This site on a HigA family addiction module antidote protein, the antitoxin of a bacterial toxin–antitoxin pair, poses a mixed chemical problem. A basic N-terminal loop, an acidic helix face and a spread of hydrophobic side chains lie together, and one antibody Fv has to complement them all.

Target sequence: MLPKHREPSHPGEILQDILEGAEITQQEAADRMGMPFQRVNSIVRRRRGVTADTALLLSALTKTTPEFWLNVQSTWDLWHALRARGGKVPRIRAIA

Starting Fv: VH: EVQLVESGGGLVKPGGSLKLSCAASGFTLSSFWNSWVRQSPEKRLEWVAEVNDDGSETYYPDTLTGRFTISRDNAKNTLYLEMTSLRSEDTAMYYCASWDRSKNYWGQGTLVTVSA VL: DIVMTQSPSSLAVSVGEKVTMSCRSSQSTFGGIPIPVIVAWFQQKPGQSPKMLIYWNFLRASGVPDRFTGSGSGTDFTLTISSVQAEDLAVYYCKQWQDPSTFGGGTKLEIK

This is the structural model for those sequences.
Amino acid sequence: MLPKHREPSHPGEILQDILEGAEITQQEAADRMGMPFQRVNSIVRRRRGVTADTALLLSALTKTTPEFWLNVQSTWDLWHALRARGGKVPRIRAIA
Amino acid sequence: EVQLVESGGGLVKPGGSLKLSCAASGFTLSSFWNSWVRQSPEKRLEWVAEVNDDGSETYYPDTLTGRFTISRDNAKNTLYLEMTSLRSEDTAMYYCASWDRSKNYWGQGTLVTVSA
Amino acid sequence: DIVMTQSPSSLAVSVGEKVTMSCRSSQSTFGGIPIPVIVAWFQQKPGQSPKMLIYWNFLRASGVPDRFTGSGSGTDFTLTISSVQAEDLAVYYCKQWQDPSTFGGGTKLEIK
């Protein structure tokens, strides 16, 4: 059974905090990254994940690493995948 | 003007129970994540209980599950920690803390001493 | 539980010097799968309660001077103070946000 663990952070929550702290609008962030406003907004609203290309752009914008963004995204995806399976790791006979 | 004030600490014998209170002013507890954090005489910090902002989830370390209960009364803007089956290793300063993004508030703590 | 190990346990520096302290997490797993750790840094001055300095590995909390910088990812994290001030005398704790949240043992910073 999945223990009652805190849902991990979505990259959009972190991006929102970064933009607010820097006093930069989502439109300005989108302009600097050369991506549509709707793509930035969808990430902030947790409706879109971070891909490798987006991780490169976010890391350049925020002076972080692409690995940071991809790790946050993969943690989110994995947590939700396991929760959807009732917290149970698939039982498959592993190769030798 | 933001303030968290803990109360209810004191001396208690092993096996005893105690209920701590944390009164908040200047902000609304239910807009924040709220937690209890204790600091041992050796200055180790240990998270002991947490409730999320909408109150739908509570979290505890496995070692404290079943002994400590966090609760929140939104009408009184007050957080509680009920402690049972207390042991000498529970002796600590107990802090109430709240977190929302860049904002993090702590009270001054209330001392709990568990001694025969 | 994720164990957070801080180093050094203490150090002493002069005002104006740069200070770096580290925090390492044990391997974090969920269902046997490695997951990255996200940390916050706290400052506790003598006789005071802790105060959050950094969250999300690198974001400054409200009112924190920009001489404080957090960095790192995966299992290795660093707090840097670019030019130490006399008022920075404190114990510094890292904390990870996974359930259960855990703190490091602290790094005591003294001013020569």
């Amino acid at each position: 059974m999945l223990p009652k663990h805190r849902e991990p952070s979505h990259p959009g929550e972190i991006l929102q905090d970064i933009l607010e702290g820097a006093e930069i609008t989502q439109q300005e962030a989108a302009d600097r990254m050369g991506m549509p406003f709707q793509r930035v907004n969808s990430i902030v609203r947790r409706r879109r994940g971070v891909t490798a290309d987006t991780a490169l752009l976010l890391s350049a914008l925020t002076k972080t690493t692409p690995e940071f963004w991809l790790n946050v995204q993969s943690t989110w995806d994995l947590w939700h995948a396991l929760r959807a399976r009732g917290g149970k790791v698939p039982r498959i006979r592993a190769i030798a | 003007e933001v303030q968290l004030v803990e109360s209810g600490g004191g001396l208690v014998k092993p096996g005893g129970s105690l209920k701590l209170s944390c009164a908040a002013s200047g902000f609304t507890l239910s807009s924040f994540w709220n937690s209890w954090v204790r600091q041992s005489p050796e200055k180790r910090l240990e998270w002991v209980a947490e409730v999320n902002d909408d109150g739908s989830e509570t979290y505890y370390p496995d070692t404290l599950t079943g002994r400590f209960t966090i609760s929140r009364d939104n009408a009184k803007n007050t957080l509680y920690l009920e402690m049972t089956s207390l042991r000498s290793e529970d002796t600590a300063m107990y802090y109430c803390a709240s977190w929302d993004r860049s904002k993090n508030y702590w009270g001054q703590g209330t001392l709990v001493t568990v001694s025969a | 539980d994720i164990v957070m190990t801080q180093s050094p346990s203490s150090l002493a520096v002069s005002v104006g010097e740069k200070v770096t302290m580290s925090c390492r997490s044990s391997q974090s797993t969920f269902g046997g799968i490695p997951i990255p750790v996200i940390v916050a840094w706290f400052q506790q001055k003598p006789g005071q309660s802790p105060k959050m300095l950094i969250y999300w590995n690198f974001l400054r909390a409200s009112g924190v001077p920009d001489r404080f910088t957090g960095s790192g990812s995966g299992t290795d994290f660093t707090l840097t103070i670019s030019s130490v001030q006399a008022e920075d005398l404190a114990v510094y704790y890292c904390k990870q946000w996974q359930d259960p949240s855990t703190f490091g043992g602290g790094t005591k910073l003294e001013i020569k």

Nothing here is measured in a lab: the structures and the effect of each change are all computed. Numbering is sequential along each chain. Binder residues are labelled heavy or light, and unlabelled residues are the target's. Each mutant is built on, and compared with, the best design so far, called the working design.

At the start, heavy W33, E50 and Y59 surround R6, while heavy R101 pairs with the acidic D17 and E20. Light F30 rests on L2, W79 and L82, and light W56, F58 and L59 together cover I14, D17, I18, T64 and F68.

## Mutant 1

Mutant: heavy Y59I with light N57R/L59W; predicted classification: strongly affinity-reducing. Heavy Y59 originally lies against H5 and R6, light N57 against F68, and light L59 against D17 and I18. The mutant has no reliable pose. Added bulk and charge in CDR-L2 may crowd the hydrophobic patch, but the cause is unresolved.

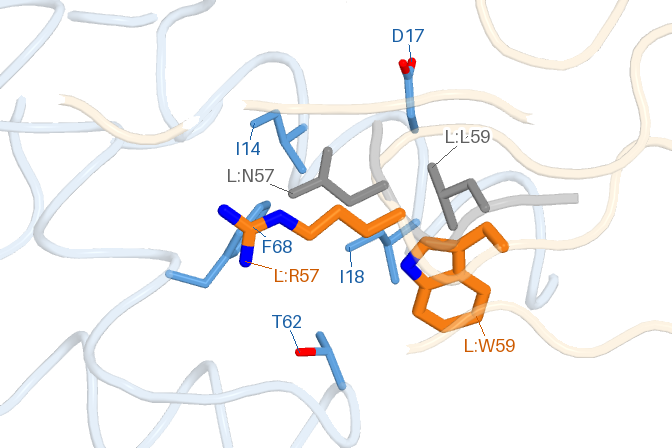
Light L59W and N57R near D17, I18 and F68, with old side chains gray, new ones orange and target residues blue. Dashes in these pictures mark polar contacts in a single prediction; the description keeps to bonds found in a majority of the models.

## Mutant 2

Given light F30S/Y55P/F58H/S101Q, predicted binding drops sharply. The mutant cannot be placed with confidence. Polar side chains replace the phenylalanines that cover L2, W79 and L82 (light 30) and I18, T64 and F68 (light 58), plausibly weakening both patches. The framework proline could also distort its strand.

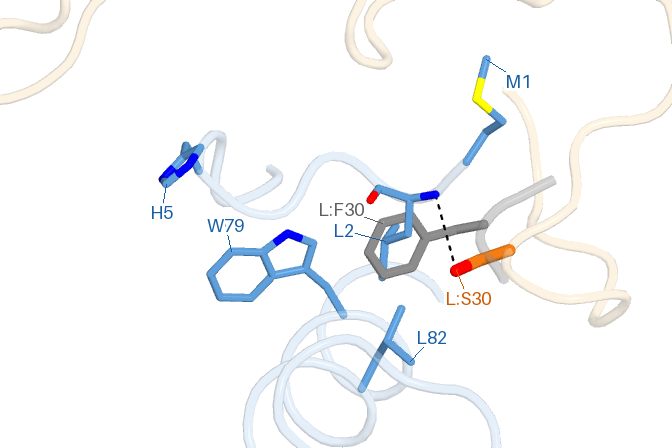
Light F30S beside L2, W79 and L82.

## Mutant 3

Carrying heavy Y59H and light F30L/G31W/L59F, the binder is predicted to bind like the working design. The pose shifts. In CDR-L1, light L30 meets H5, L78 and W79, while light W31 covers W79 and L82 and makes a backbone hydrogen bond with H5. Light F59 reaches I18, T64 and F68. However, heavy H59 lets go of the target and heavy R101 loses Q16 and E20, so gains and losses may cancel. The starting design stays.

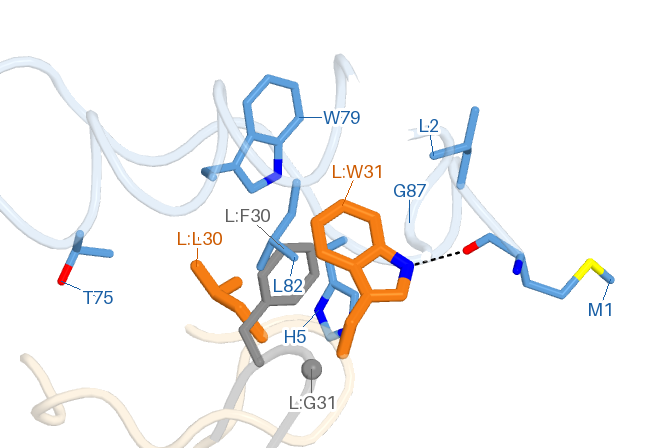
Light F30L and G31W near H5, W79 and L82.

## Mutant 4

Mutant: heavy R101P with light I35V; predicted classification: affinity-reducing. No dependable pose emerges. Proline cannot reproduce the CDR-H3 arginine's salt bridges to D17 and E20 or its hydrogen bond to Q16. That seems a likelier cause than trimming light I35, which only grazes T75 and L78.

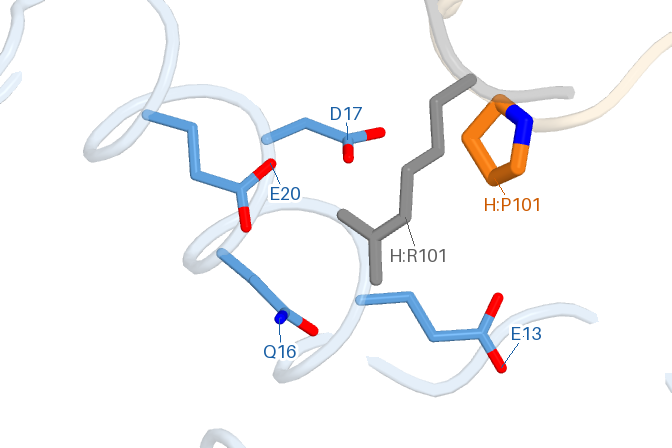
Heavy R101P facing Q16, D17 and E20.

## Mutant 5

With heavy S102P and light P34G, predicted binding rises, and this becomes the working design. Heavy 102 makes no lasting contact before or after, and light G34 merely brushes N71. Elsewhere, heavy R101 trades Q16 and E20 for a salt bridge with E13, light W56 gains E13, and light D99 gains P3. Stiffening CDR-H3 and loosening CDR-L1 may help by repositioning other residues.

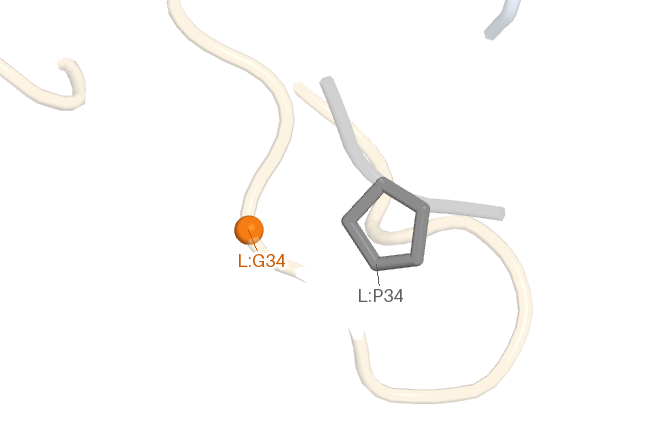
Light P34G, with the old binder laid onto the new pose and no target residue close enough to draw.

## Mutant 6

Carrying light S28P/F30W/Y55L/P100L, the binder is predicted to bind better than the working design, and replaces it. The pose shifts. Light F30 had come to rest on L78 alone, whereas light W30 spans P3, P8, T75, L78 and W79. Its broad indole seems well suited to bridging the N-terminal loop and the helix. In CDR-L3, light L100 adds packing on H5. Hydrogen bonds from light 28 to M1, light 55 to D17 and light D99 to H5 disappear, while light W56 gains one to D17. The credit belongs to the set.

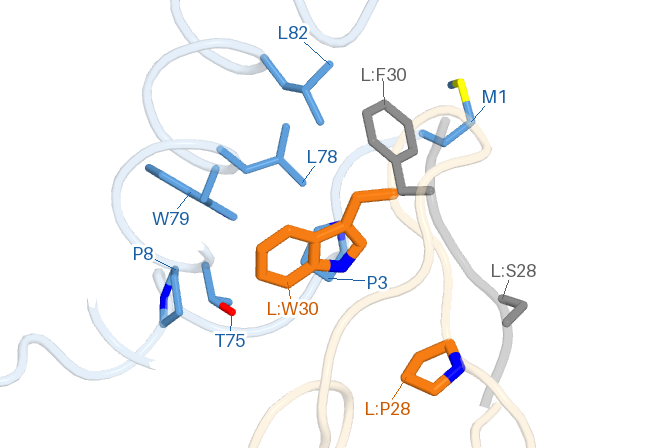
Light F30W and S28P near P3, P8, L78 and W79, with the old binder laid onto the new pose.

## Mutant 7

Mutant: heavy Y59N with light I38F/F58L/S101N; predicted classification: strongly affinity-reducing. Light F38 gains packing on S9, I14, F68 and V72, but the pose moves and light W30 loses P3, P8 and T75. Light L58 keeps I18 and T64 without reaching F68, and heavy N59 only skims H5 and R6. The new packing apparently cannot repay the lost aromatic contacts.

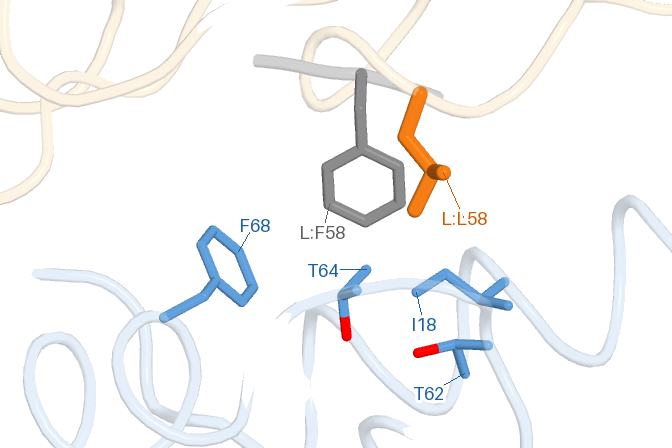
Light F58L beside I18, T64 and F68.

## Mutant 8

Given light F58Y/D99M, predicted binding drops steeply. No trustworthy pose is found. Tyrosine adds a hydroxyl where light F58 fits against I18, T64 and F68, possibly with no room or partner for it. Methionine replaces an aspartate that touches P3 in the basic loop. Either could be responsible.

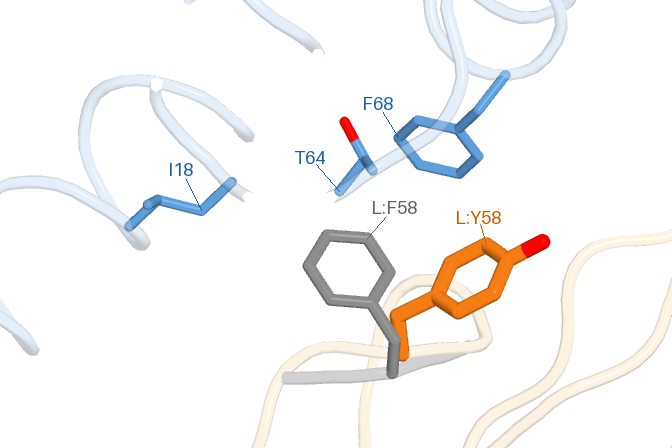
Light F58Y beside I18, T64 and F68.

## Mutant 9

Carrying heavy P102E and light L55F/S101A, the binder is predicted to bind worse than the working design. Light F55 sits more closely on D17, and light 101 stays clear of the target. Heavy E102 brings negative charge close to E20, a likely source of repulsion, and heavy R101 switches from E13 to E20.

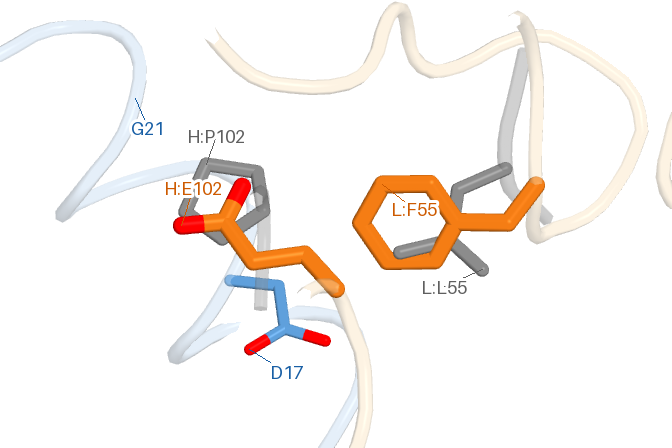
Heavy P102E and light L55F near D17 and G21.

## Mutant 10

Mutant: heavy N52S/D53N with light I35V; predicted classification: affinity-enhancing. It becomes the working design. Neither CDR-H2 position holds the target before or after, and light 35 still just grazes L78, so the contacts do not explain the gain. Light I35V is evidently tolerable here, which adds to the suspicion on heavy R101P in mutant 4.

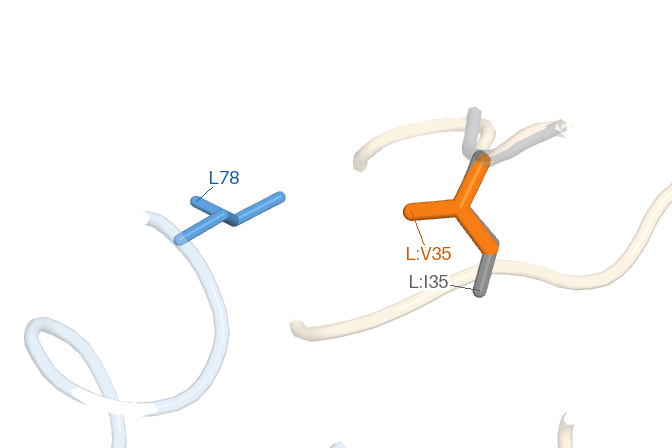
Light I35V next to L78.

## Mutant 11

With heavy E50Q and light F58V/L59F/W97H, predicted binding drops sharply. Neutral heavy Q50 forfeits the salt bridge to R6, although heavy D100 picks one up while coming close to the like-charged E13. Light V58 loses I18, T64 and F68, and light F59 moves onto I18, T62 and T64. Light 97 loses its faint touch on R6 and S9. The neighbouring ring seems a poor stand-in for light F58.

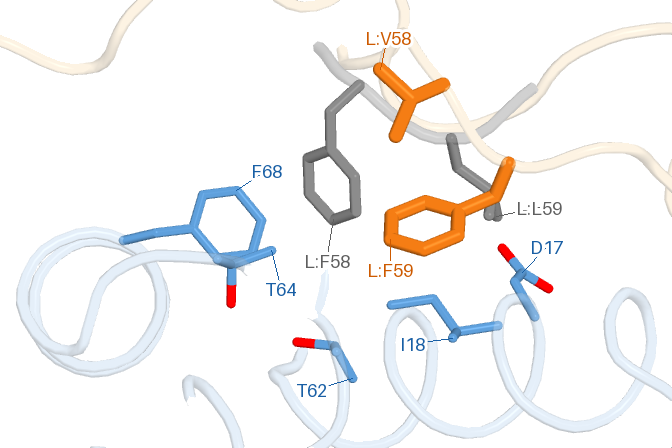
Light L59F and F58V near I18, T62, T64 and F68.

## Mutant 12

Carrying heavy P102H and light W30V/W56Y, the binder is predicted to bind far worse than the working design. Heavy H102 gains hydrogen bonds to D17 and E20, but both tryptophan sites shrink. Light V30 keeps only L78 and W79, and light Y56 retains I14 and D17 while losing S9 and E13. The lost coverage probably outweighs the new polar bonds.

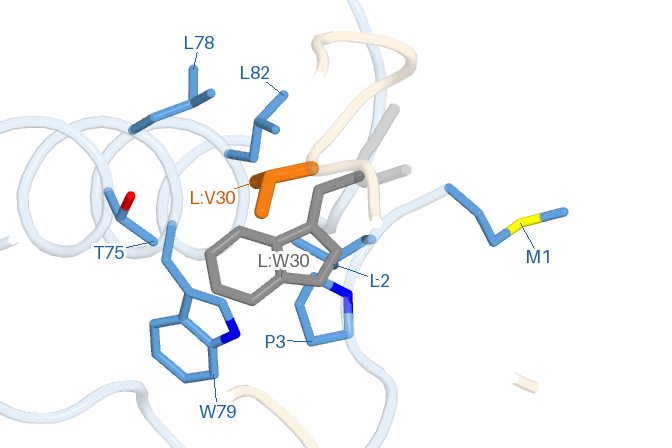
Light W30V near P3, T75, L78 and W79.

## Mutant 13

Mutant: heavy W33R/E50M/P102R with light L59F; predicted classification: strongly affinity-reducing. R6 loses both its tryptophan cover and its glutamate partner, and faces the positive heavy R33 instead, which is probably costly. Heavy R102 pairs with E20, but heavy R101 loses its bridges to E13 and D17. Light F59 leaves D17 and lies on I18, T62 and T64.

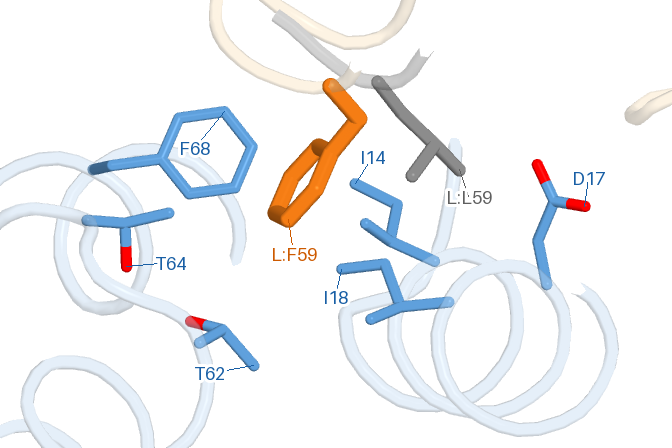
Light L59F near D17, I18, T62 and T64.

## Mutant 14

Given heavy P102M and light G31Q/G32E/L100G, predicted binding drops. Light Q31 and E32 lose the glycines' slight contact with the target around M1, and may restrict the turn beside light W30, which loses P3. Light G100 gives up most of the packing on H5. Heavy M102 does settle on D17, while heavy R101 again swaps E13 for E20.

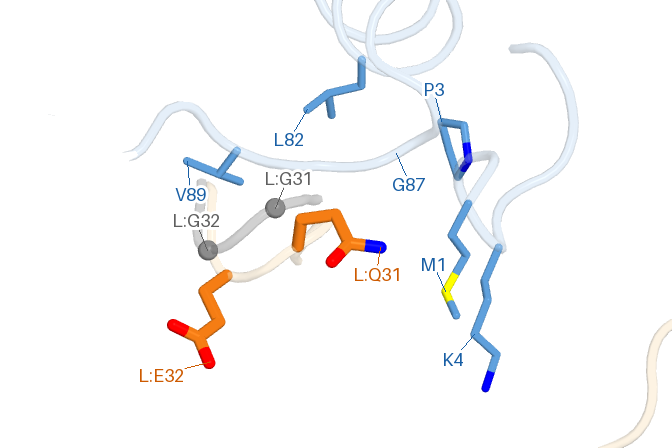
Light G31Q and G32E near M1, P3, L82 and V89.

## Mutant 15

Carrying heavy R101K and light I33L/L55Y, the binder is predicted to bind much worse than the working design. Heavy K101 keeps the charge but loses the bridges to E13 and D17, perhaps because a compact amine spans carboxylates less well than arginine's guanidinium. Contacts at light 33 and 55 hardly change, while heavy Y59 loses H5 and light W56 its packing on D17.

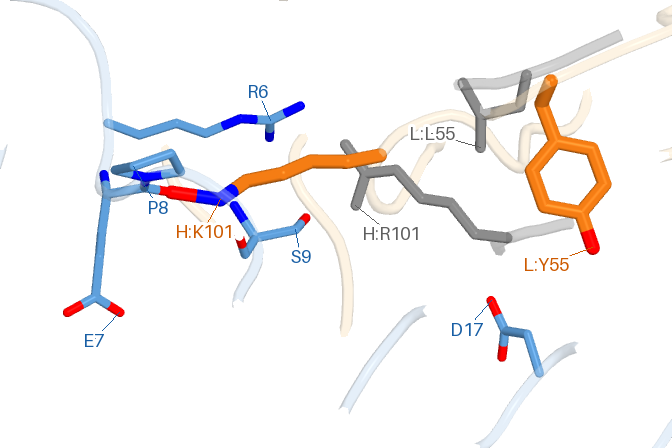
Heavy R101K and light L55Y near R6, S9 and D17, with the old binder laid onto the new pose.

## Mutant 16

Mutant: heavy K103R with light L59F; predicted classification: affinity-reducing. Heavy 103 has no stable contact either way. Light 59 moves from D17 and I18 to I18 and G21, and light F58 loses I18. In this pose the larger ring may displace its neighbour.

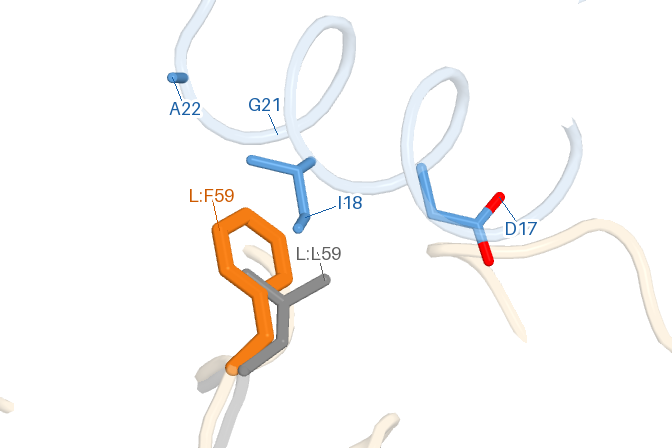
Light L59F near D17, I18 and G21.

## Mutant 17

With heavy R101K and light L59F, predicted binding drops. Heavy K101 pairs with E13 but not D17, again falling short of arginine. Light F59 holds only I18, which light F58 once more loses. Both substitutions may contribute.

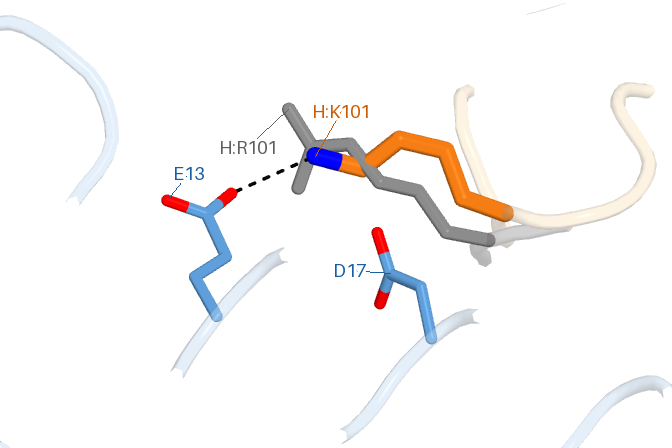
Heavy R101K facing E13 and D17.

## Mutant 18

Carrying heavy K103R and light P36L/L59F, the binder is predicted to bind worse than the working design. Light L36 adds V72 to its contact with N71, light F59 adds G21 to D17 and I18, and heavy R103 brushes E20. A salt bridge from heavy D62 to K4 disappears, but the contacts give no clear explanation for the decline.

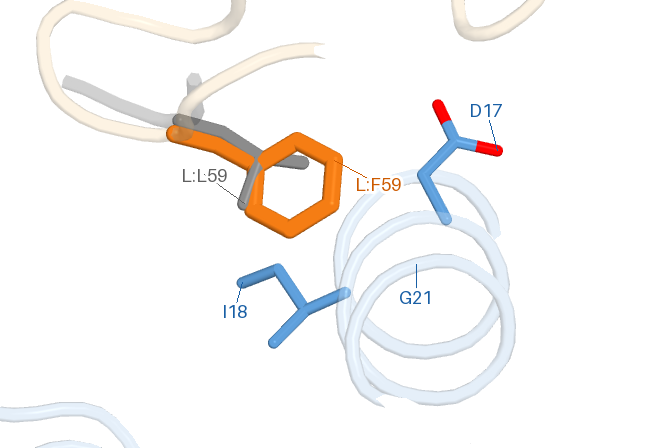
Light L59F beside D17, I18 and G21.

## What the target wants

The best design overall is mutant 10, which carries heavy N52S/D53N/S102P and light S28P/F30W/P34G/I35V/Y55L/P100L. It is predicted to bind far better than the start, with a moderately confident modelled interface.

Final Fv: VH: EVQLVESGGGLVKPGGSLKLSCAASGFTLSSFWNSWVRQSPEKRLEWVAEVSNDGSETYYPDTLTGRFTISRDNAKNTLYLEMTSLRSEDTAMYYCASWDRPKNYWGQGTLVTVSA VL: DIVMTQSPSSLAVSVGEKVTMSCRSSQPTWGGIGVPVIVAWFQQKPGQSPKMLILWNFLRASGVPDRFTGSGSGTDFTLTISSVQAEDLAVYYCKQWQDLSTFGGGTKLEIK

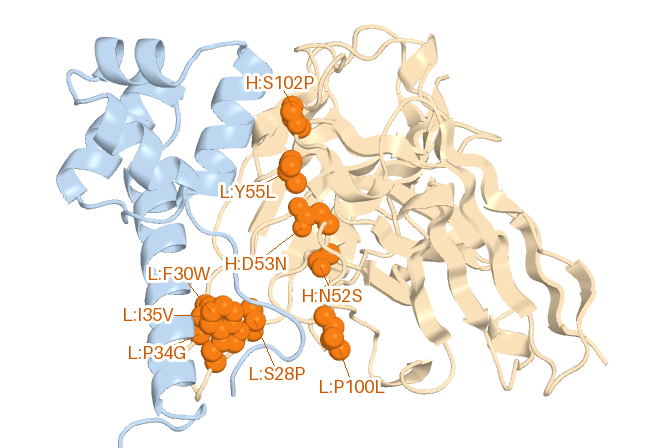
The final complex, with the target pale blue, the binder pale orange and side chains that differ from the start as orange spheres.

Every mutant combines substitutions, so preferences at single positions are inferences. On the hydrophobic surfaces, the predictions favor tryptophan at light 30, reaching from P3 and P8 to L78 and W79, and phenylalanine at light 58, against I18, T64 and F68. Leucine suits light 59, since phenylalanine there appears only in level or poorer mutants.

At the acidic helix, they favor arginine at heavy 101 to pair with E13 and D17, and tryptophan at light 56 to cover the same stretch and hydrogen-bond to D17. Proline suits heavy 102, where replacements gain contacts without a predicted benefit.

At the basic loop, they favor aromatic heavy W33 and Y59 and acidic heavy E50 around R6, with heavy D62 opposite K4 and light L100 on H5.

The changes to avoid, on these predictions, are small side chains at light 30, replacements for light F58, lysine or proline at heavy 101, positive charge beside R6 and negative charge beside E20.